Side-chain changes in a minibinder against a Lolium disease resistance protein

The target is the disease resistance N-terminal domain-containing protein from Lolium.

Target sequence: MVGATASALIGAMNLLLSKLSTLLEREFGKLAGVKRDIAFLRDELSSMNTALEAVSSAEEVSPKTKNWMGQLRELSYDAEDCIEIFMQNLDNEDSYGTMWKAFHGFITLWERHSIADEIAVLKQRAEEVHSRSKR

Starting minibinder: SSSSSSSSRREETRRKLREAAYGGGESPKEVAEKFAEIVREAKRDDDDDDDGKEILLLAALYALIAALRRFLQ

Computed backbone of the complex, before any changes:
């Protein structure tokens, strides 16, 4: 259901918002130079949640928008995972490599999500054409 | 300049990341490669491991912003 899809996405973004709030509230000495950027991102995500609530209450959402919401949900989980790894490793000596892997994994997953979506759309179109030609 | 040497490098890195995040017409792969290059360049210029971690987090935040903006457009 469109409402269920939107609720799942809002839930995922709320987890990410909670994680960012934790980063802002905890004293990690290594974050002093980026606290403004964390707050900025949190504000951006809050604005997006407001927009998503409007979409959720509309209930008439196209298949394209539902796919978009699913992709954004997965992106939100991937971002939360990356930030969790950062939080676990910020105070560890020699953790740069682990954090770099998390960062690189995130930007690589972002790329893969876009490619997978394009492949799914092309596959759907091919199946439609194939089904029609059989009839 | 002396009072903000590390901050000055961070501000330059932030500027590059923002330009990459808010630029248009590039594929997700091209944007991701720009982010990775910016981080590696900033790390090469600064051997302090603590500054590198801040740069990584900064890069992750702007990469997330870039990805989110693509979904909003």
């Amino acid at each position: 259901m469109v409402g269920a899809t939107a609720s799942a996405l809002i839930g995922a973004m709320n987890l990410l918002l909670s994680k960012l709030s934790t980063l802002l509230e905890r004293e990690f000495g290594k974050l002093a130079g980026v606290k403004r950027d964390i707050a900025f991102l949190r504000d951006e995500l809050s604005s997006m949640n407001t927009a998503l609530e409007a979409v959720s209450s509309a209930e008439e959402v196209s298949p394209k928008t539902k796919n978009w919401m699913g992709q954004l949900r997965e992106l939100s989980y991937d971002a939360e995972d990356c930030i969790e790894i950062f939080m676990q490793n910020l105070d560890n000596e020699d953790s740069y490599g682990t954090m770099w892997k998390a960062f690189h994994g995130f930007i690589t997953l972002w790329e893969r999500h876009s490619i997978a979506d394009e492949i799914a759309v092309l596959k759907q179109r091919a199946e439609e054409v194939h089904s029609r030609s059989k009839r | 300049s002396s009072s903000s040497s590390s901050s000055s490098r961070r501000e330059e890195t932030r500027r590059k990341l923002r330009e990459a995040a808010y630029g248009g017409g590039e594929s997700p792969k091209e944007v991701a490669e720009k982010f990775a290059e910016i981080v590696r360049e900033a790390k090469r210029d600064d051997d302090d491991d603590d500054d590198g971690k801040e740069i990584l987090l900064l890069a992750a935040l702007y990469a997330l912003i870039a990805a989110l903006r693509r979904f909003l457009q």

All structures and effects described here come from computation, and none has been measured in an experiment.

1. R14K/L57V is computed to be favorable relative to the starting design. In binder helix 1, lysine does what arginine did, forming a salt bridge with target D37 and a hydrogen bond to the backbone of G33. In helix 3, the smaller V57 still touches target L31 and F86 but gives up V34, which binder E54 now contacts. Binder Y62 loses its hydrogen bond to target D37 and rests against L41. The contacts offer no clear reason for the gain, and this variant becomes the running best.

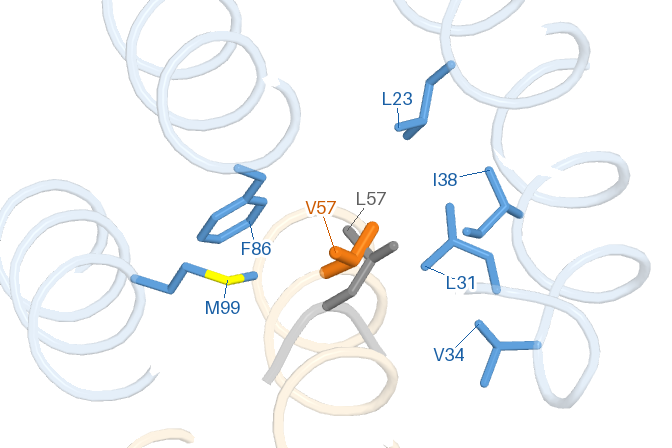
L57V near target L31, V34 and F86, with the old side chain in gray, the new one in orange and target residues in blue, as in all close-ups. Only one of the repeated predictions is pictured each time, with dashes for its possible hydrogen bonds; the description keeps to bonds found in a majority of the models.

2. P28A/K29R ranks higher than the running best. In binder helix 2, A28 keeps proline's contact with target W110 but not with S114, and R29 lies against target E111 as lysine did. Binder F35 gains contact with target W110, and binder L64 with target L16. Alanine suits a helix and arginine preserves a positive charge beside a glutamate, so either might help. Both changes are carried forward.

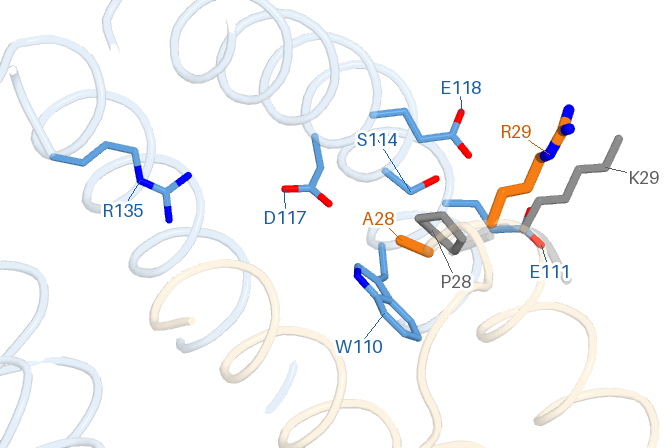
P28A/K29R near target W110, E111 and S114.

3. D49P/R70S is computed to be unfavorable. Both positions are in binder helix 3, at the margin of the interface. D49 only grazes target Y96, and proline grazes E93 instead. R70 brushes target W110, whereas serine makes no lasting contact. Binder V57 also loses target L31 and I38, so the cost may come from disturbed packing elsewhere along the helix. Neither change is kept.

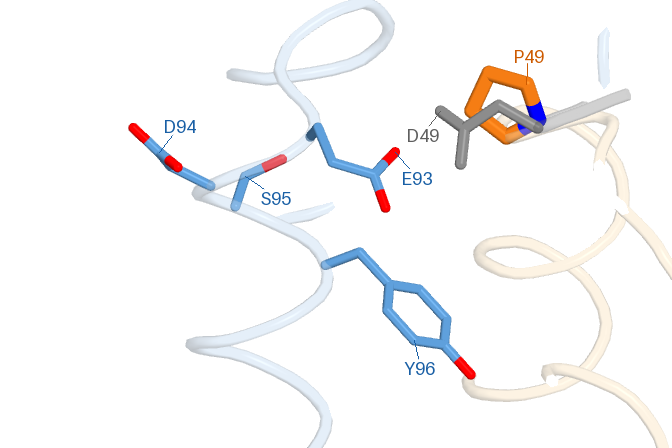
D49P near target E93 and Y96.

4. With A60E/L64F, the ranking is essentially unchanged. In binder helix 3, E60 trades alanine's contact with target F86 for A79, C82, F103 and F106. F64 retains target L16, L45 and F106, loses A79, and reaches M13, L75 and S76. The ring may fill this mostly nonpolar region well while the glutamate pays for placing a charge among hydrophobic groups, but such a cancellation is only an inference. The running best stands.

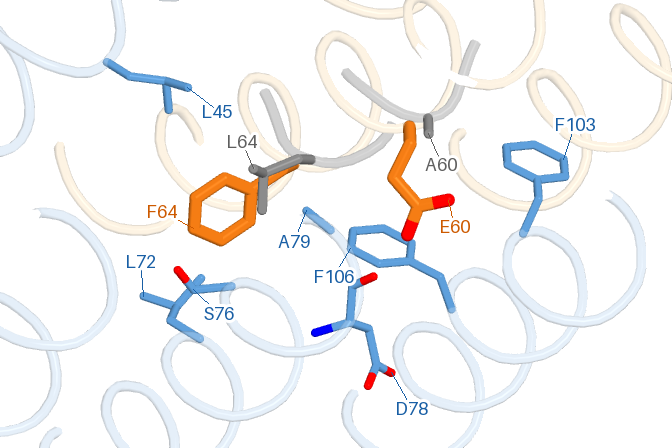
A60E/L64F among target L45, S76, A79, F103 and F106.

5. Y22N/A36S/V57L/R70N ranks much lower. Binder N22 and N70 lose the light contacts that tyrosine made with target F40, L41 and E44 and arginine made with W110. Binder S36 brushes only target I107, where alanine also brushed W100 and F103. Binder L57 keeps target I38 and F86 and exchanges L31 for L23 and I83. Small polar residues may cover the edges of this hydrophobic surface poorly, though no single change can be blamed. The variant is dropped.

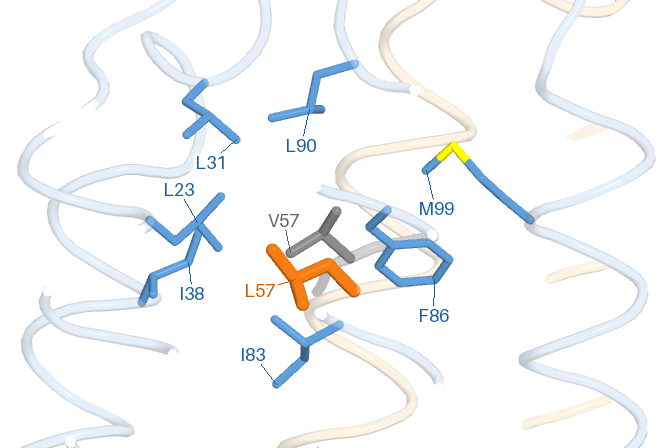
V57L among target L23, L31, I38, I83 and F86.

6. K14Y/L58Q/A59N/A60V is computed to be strongly unfavorable. No reliable bound arrangement emerges, so only the old contacts can guide an explanation. Tyrosine cannot reproduce the salt bridge from binder K14 to target D37. Glutamine and asparagine introduce polar amides where binder L58 meets target V34 and D37 and binder A59 meets target F103, while valine adds bulk facing target F86. Lost charge pairing and a poorer hydrophobic match are both plausible causes. Nothing is retained.

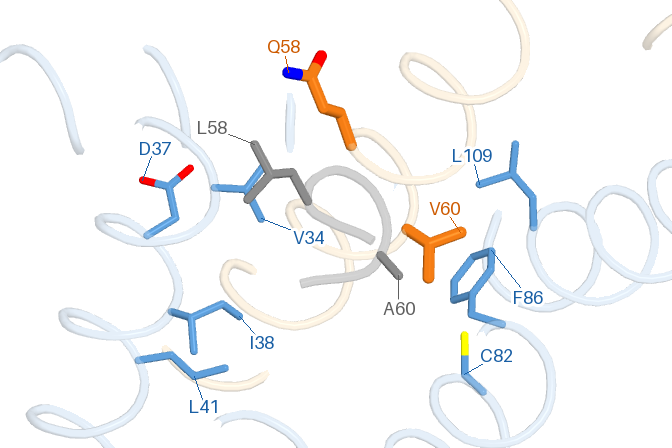
L58Q/A60V near target V34, D37 and F86.

7. R10W/L56V ranks far below the running best. R10, in binder helix 1, only skims target G33, and tryptophan finds no stable partner. L56, in helix 3, fits among target Y96, M99, W100 and F103; valine loses Y96 and picks up C82. The binder shifts on the target, losing the salt bridge from its D50 to target K30 and the hydrogen bond from its K53 to the target L90 backbone. A shorter side chain may seat less well in this aromatic cluster, although W10 could also contribute. Both changes are discarded.

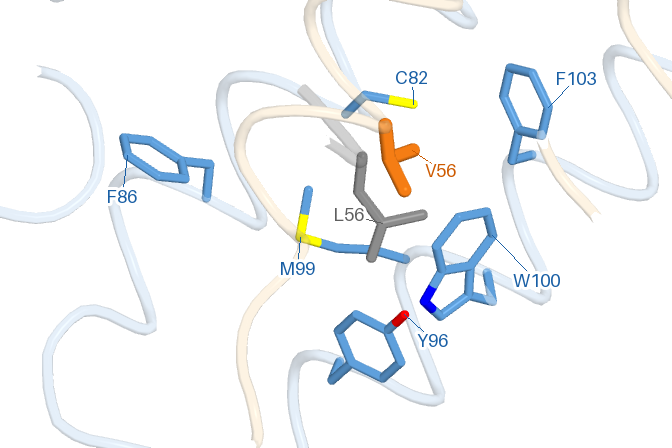
L56V among target C82, Y96, M99, W100 and F103.

8. The computed effect of K14E/K53T/L58Y/L68Y is highly unfavorable. Binder E14 puts a negative charge beside target D37, replacing a salt bridge with likely repulsion. Binder K53 hydrogen bonds to target S95 and the backbone of N89, L90 and N92; the short threonine packs nearby but makes none of these bonds. Binder Y58 adds a hydrogen bond to target D37, and binder Y68 touches the same residues as leucine. The lysine replacements are the likeliest culprits, and the running best is unchanged.

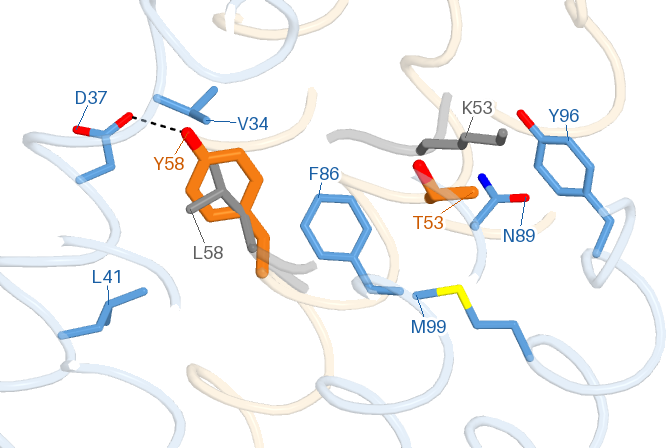
K53T/L58Y near target V34, D37, N89, Y96 and M99.

9. D49P/L56A/V57L/L64I, all in binder helix 3, also ranks much lower. P49 has no persistent target contact. A56 keeps target M99 and W100 but no longer reaches Y96 or F103. L57 holds target F86 and swaps L31 and I38 for I83, while I64 holds L45 and moves from L16, A79 and F106 toward M13, L72 and L75. Underfilling the aromatic cluster at binder position 56 would agree with variant 7, though the accompanying changes prevent a firm conclusion. None is carried forward.

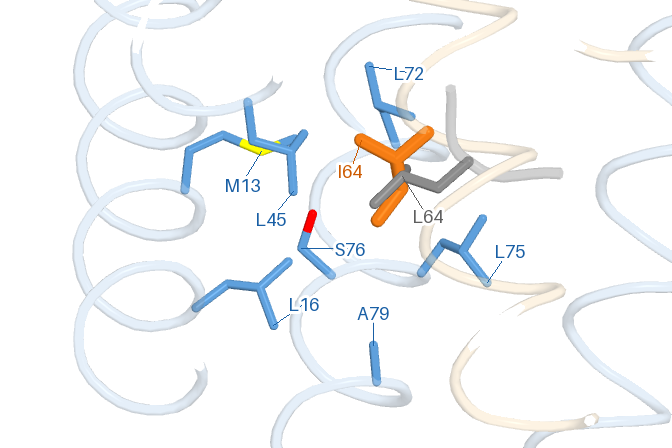
L64I among target M13, L16, L45, L72 and L75.

10. A59Y/L61F/F71H/L72M is computed to be very unfavorable, and the complex cannot be modelled with confidence. In the running best, binder A59 faces target F103 and binder L61 sits among target L20, I38 and L41, so larger rings may crowd these sites. Histidine is more polar than binder F71, which lies against target W68, Q71, L72 and L75. Methionine is a milder substitute for binder L72, beside target M48. The variant is set aside.

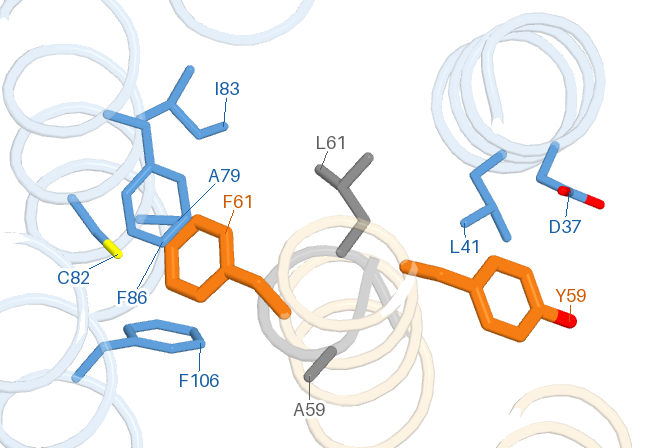
A59Y/L61F laid onto the earlier design's pose, near target L41, I83, F86 and F106.

11. F35H/L64I ranks about level with the running best. In binder helix 2, H35 gives up phenylalanine's contact with target W110 and only brushes F103 and I107. Binder I64 keeps target A79 and F106 and gains I83 in place of L16 and L45, while binder Y22 forms a hydrogen bond to target E44. Isoleucine can evidently be accommodated at position 64, which suggests it was not the main problem in variant 9. The changes are not adopted.

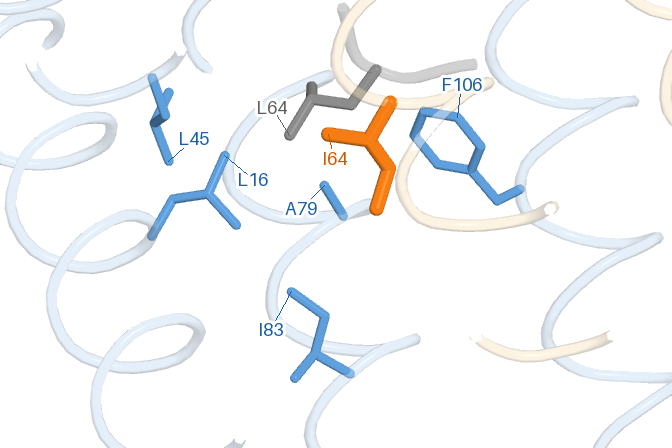
L64I among target L16, L45, A79, I83 and F106.

12. A36V/D49P/D50Y/L64Y is computed to be favorable. Binder Y64 keeps target L16 and L45, exchanges A79 and F106 for L72, L75 and S76, and hydrogen bonds to S76. Binder Y50 still lies against target K30, without aspartate's salt bridge. Binder V36 adds a light touch on target H104, and P49 makes no lasting contact. A ring that fills hydrophobic space while its hydroxyl finds a partner is an attractive explanation, but tyrosine 64 is not tested alone. All four changes enter the running best, including the proline present in the lower-ranking variants 3 and 9.

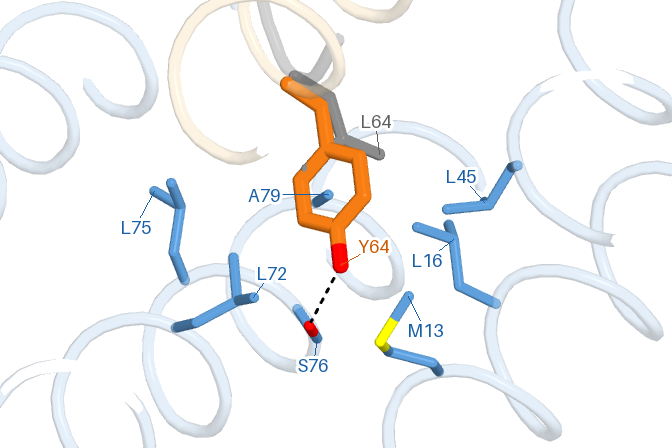
L64Y among target L16, L45, L72, L75 and S76.

13. V57A/Y62A/Y64F/L68D ranks far lower than the new running best, with no dependable model of the complex. In binder helix 3, the alanines remove bulk that met target L31 and F86 at position 57 and L41 at position 62. F64 lacks the hydroxyl that bonded to target S76, and D68 puts a charge where leucine touched target M48 and L72. Since phenylalanine 64 was tolerated in variant 4, the charge and the lost packing seem the stronger suspects. The variant is discarded.

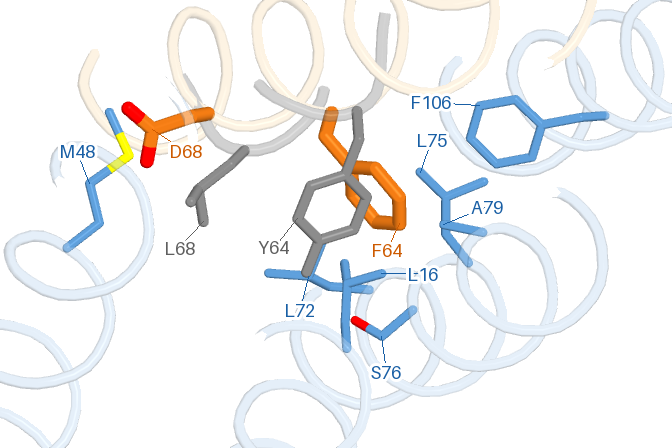
Y64F/L68D laid onto the earlier design's pose, near target M48, L72, L75 and S76.

14. L56A/I65V is computed to be markedly unfavorable. Binder L56 touches target F86, Y96, M99, W100 and F103, but alanine retains only M99. Binder V65, further along helix 3, keeps target L45 and adds L41 and M48. Binder K53 also loses its hydrogen bond to target S95. The emptied space at position 56 is the most probable cause, and neither change is kept.

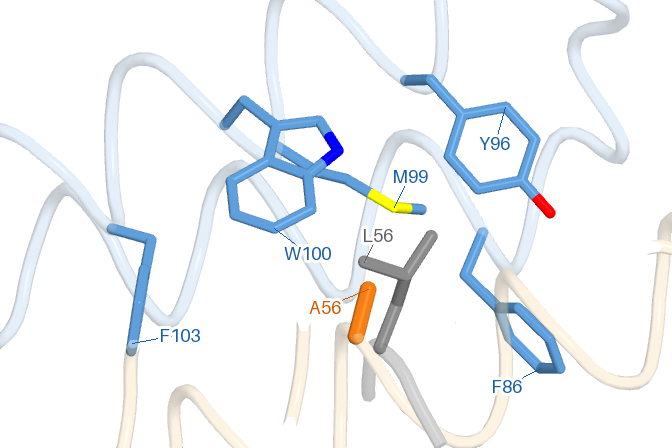
L56A among target F86, Y96, M99, W100 and F103.

15. A32Y/A60V is computed to be roughly neutral. In binder helix 2, Y32 stays against target E111, trades W110 for I107 and hydrogen bonds to H104. Binder V60 adds target A79 to alanine's contacts with F86 and F106, and binder R29 forms a salt bridge with target E111. The added contacts bring no clear benefit, for reasons the model leaves open. Valine 60 is tolerated here, so it probably does not explain variant 6 by itself. The running best stays.

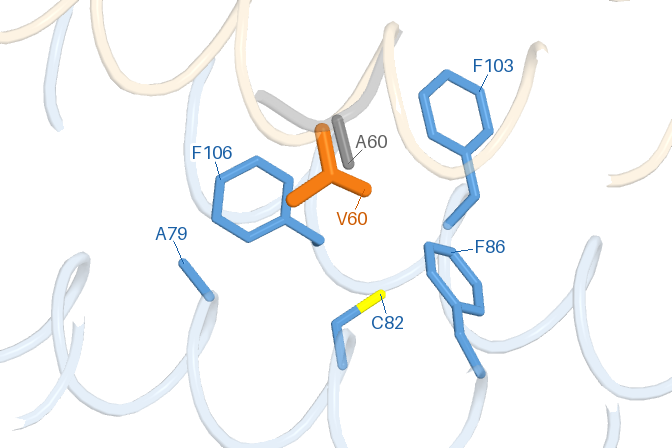
A60V near target A79, F86 and F106.

16. K16R/Y50D/L56V/I65V ranks much lower. Binder position 16, in helix 1, stays clear of the target with either residue. Binder D50 touches target K30 without recovering the earlier salt bridge. Binder V56 keeps target Y96, M99 and F103 but loses F86 and W100, and V65 again adds L41 and M48. Shortening L56 is once more a likely cause, although I65V, shared with variant 14, cannot be cleared. The changes are not kept.

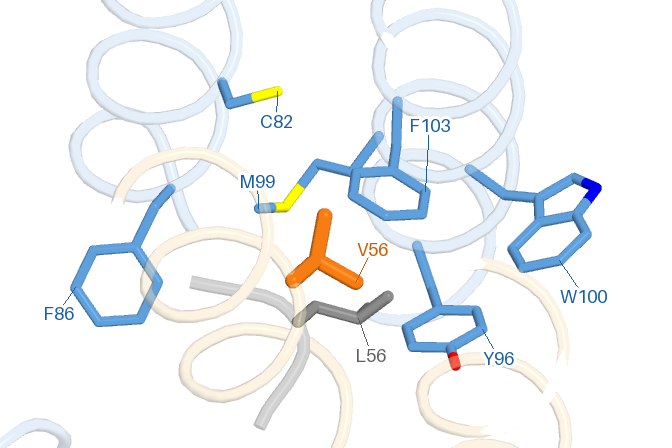
L56V among target F86, Y96, M99, W100 and F103.

The best design overall is variant 12, which carries R14K/P28A/K29R/A36V/D49P/D50Y/L57V/L64Y. It ranks far above the starting design, and its interface is predicted with confidence.

Final minibinder: SSSSSSSSRREETKRKLREAAYGGGESAREVAEKFVEIVREAKRDDDDPYDGKEILVLAALYAYIAALRRFLQ

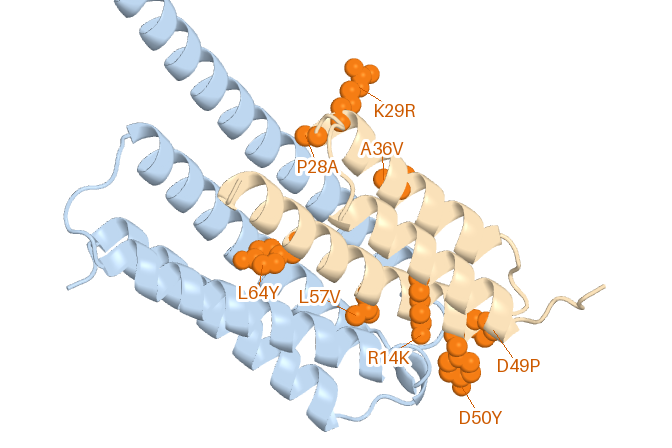
The final complex, with the target in pale blue, the binder in pale orange and the side chains that differ from the start as orange spheres.

For this target, the predictions favor a binder whose helix 3 lays hydrophobic side chains along a long, largely nonpolar surface. Leucine at binder position 56, among target F86, Y96, M99, W100 and F103, has the most consistent support: every variant that shortens it ranks much lower, though always with other changes present. Binder position 64 accepts several large hydrophobic residues, and the best design uses tyrosine, bonded to target S76. Around these, the favored design has valine at 57, alanine at 59, leucine at 58, 61 and 68, tyrosine at 62, isoleucine at 65 and phenylalanine at 71, with helix 2 covering target W100, F103 and W110.

The favored polar anchors are a positive residue at binder position 14, paired with target D37, and a lysine at 53 that reaches target S95 and the nearby backbone. Binder positions 32, 35 and 60 appear more permissive, and the salt bridge from position 50 seems dispensable. On evidence drawn from combined changes, the predictions argue against shortening binder L56 or K53, placing a negative charge beside target D37 or at binder position 68, and putting large rings at binder positions 59 and 61.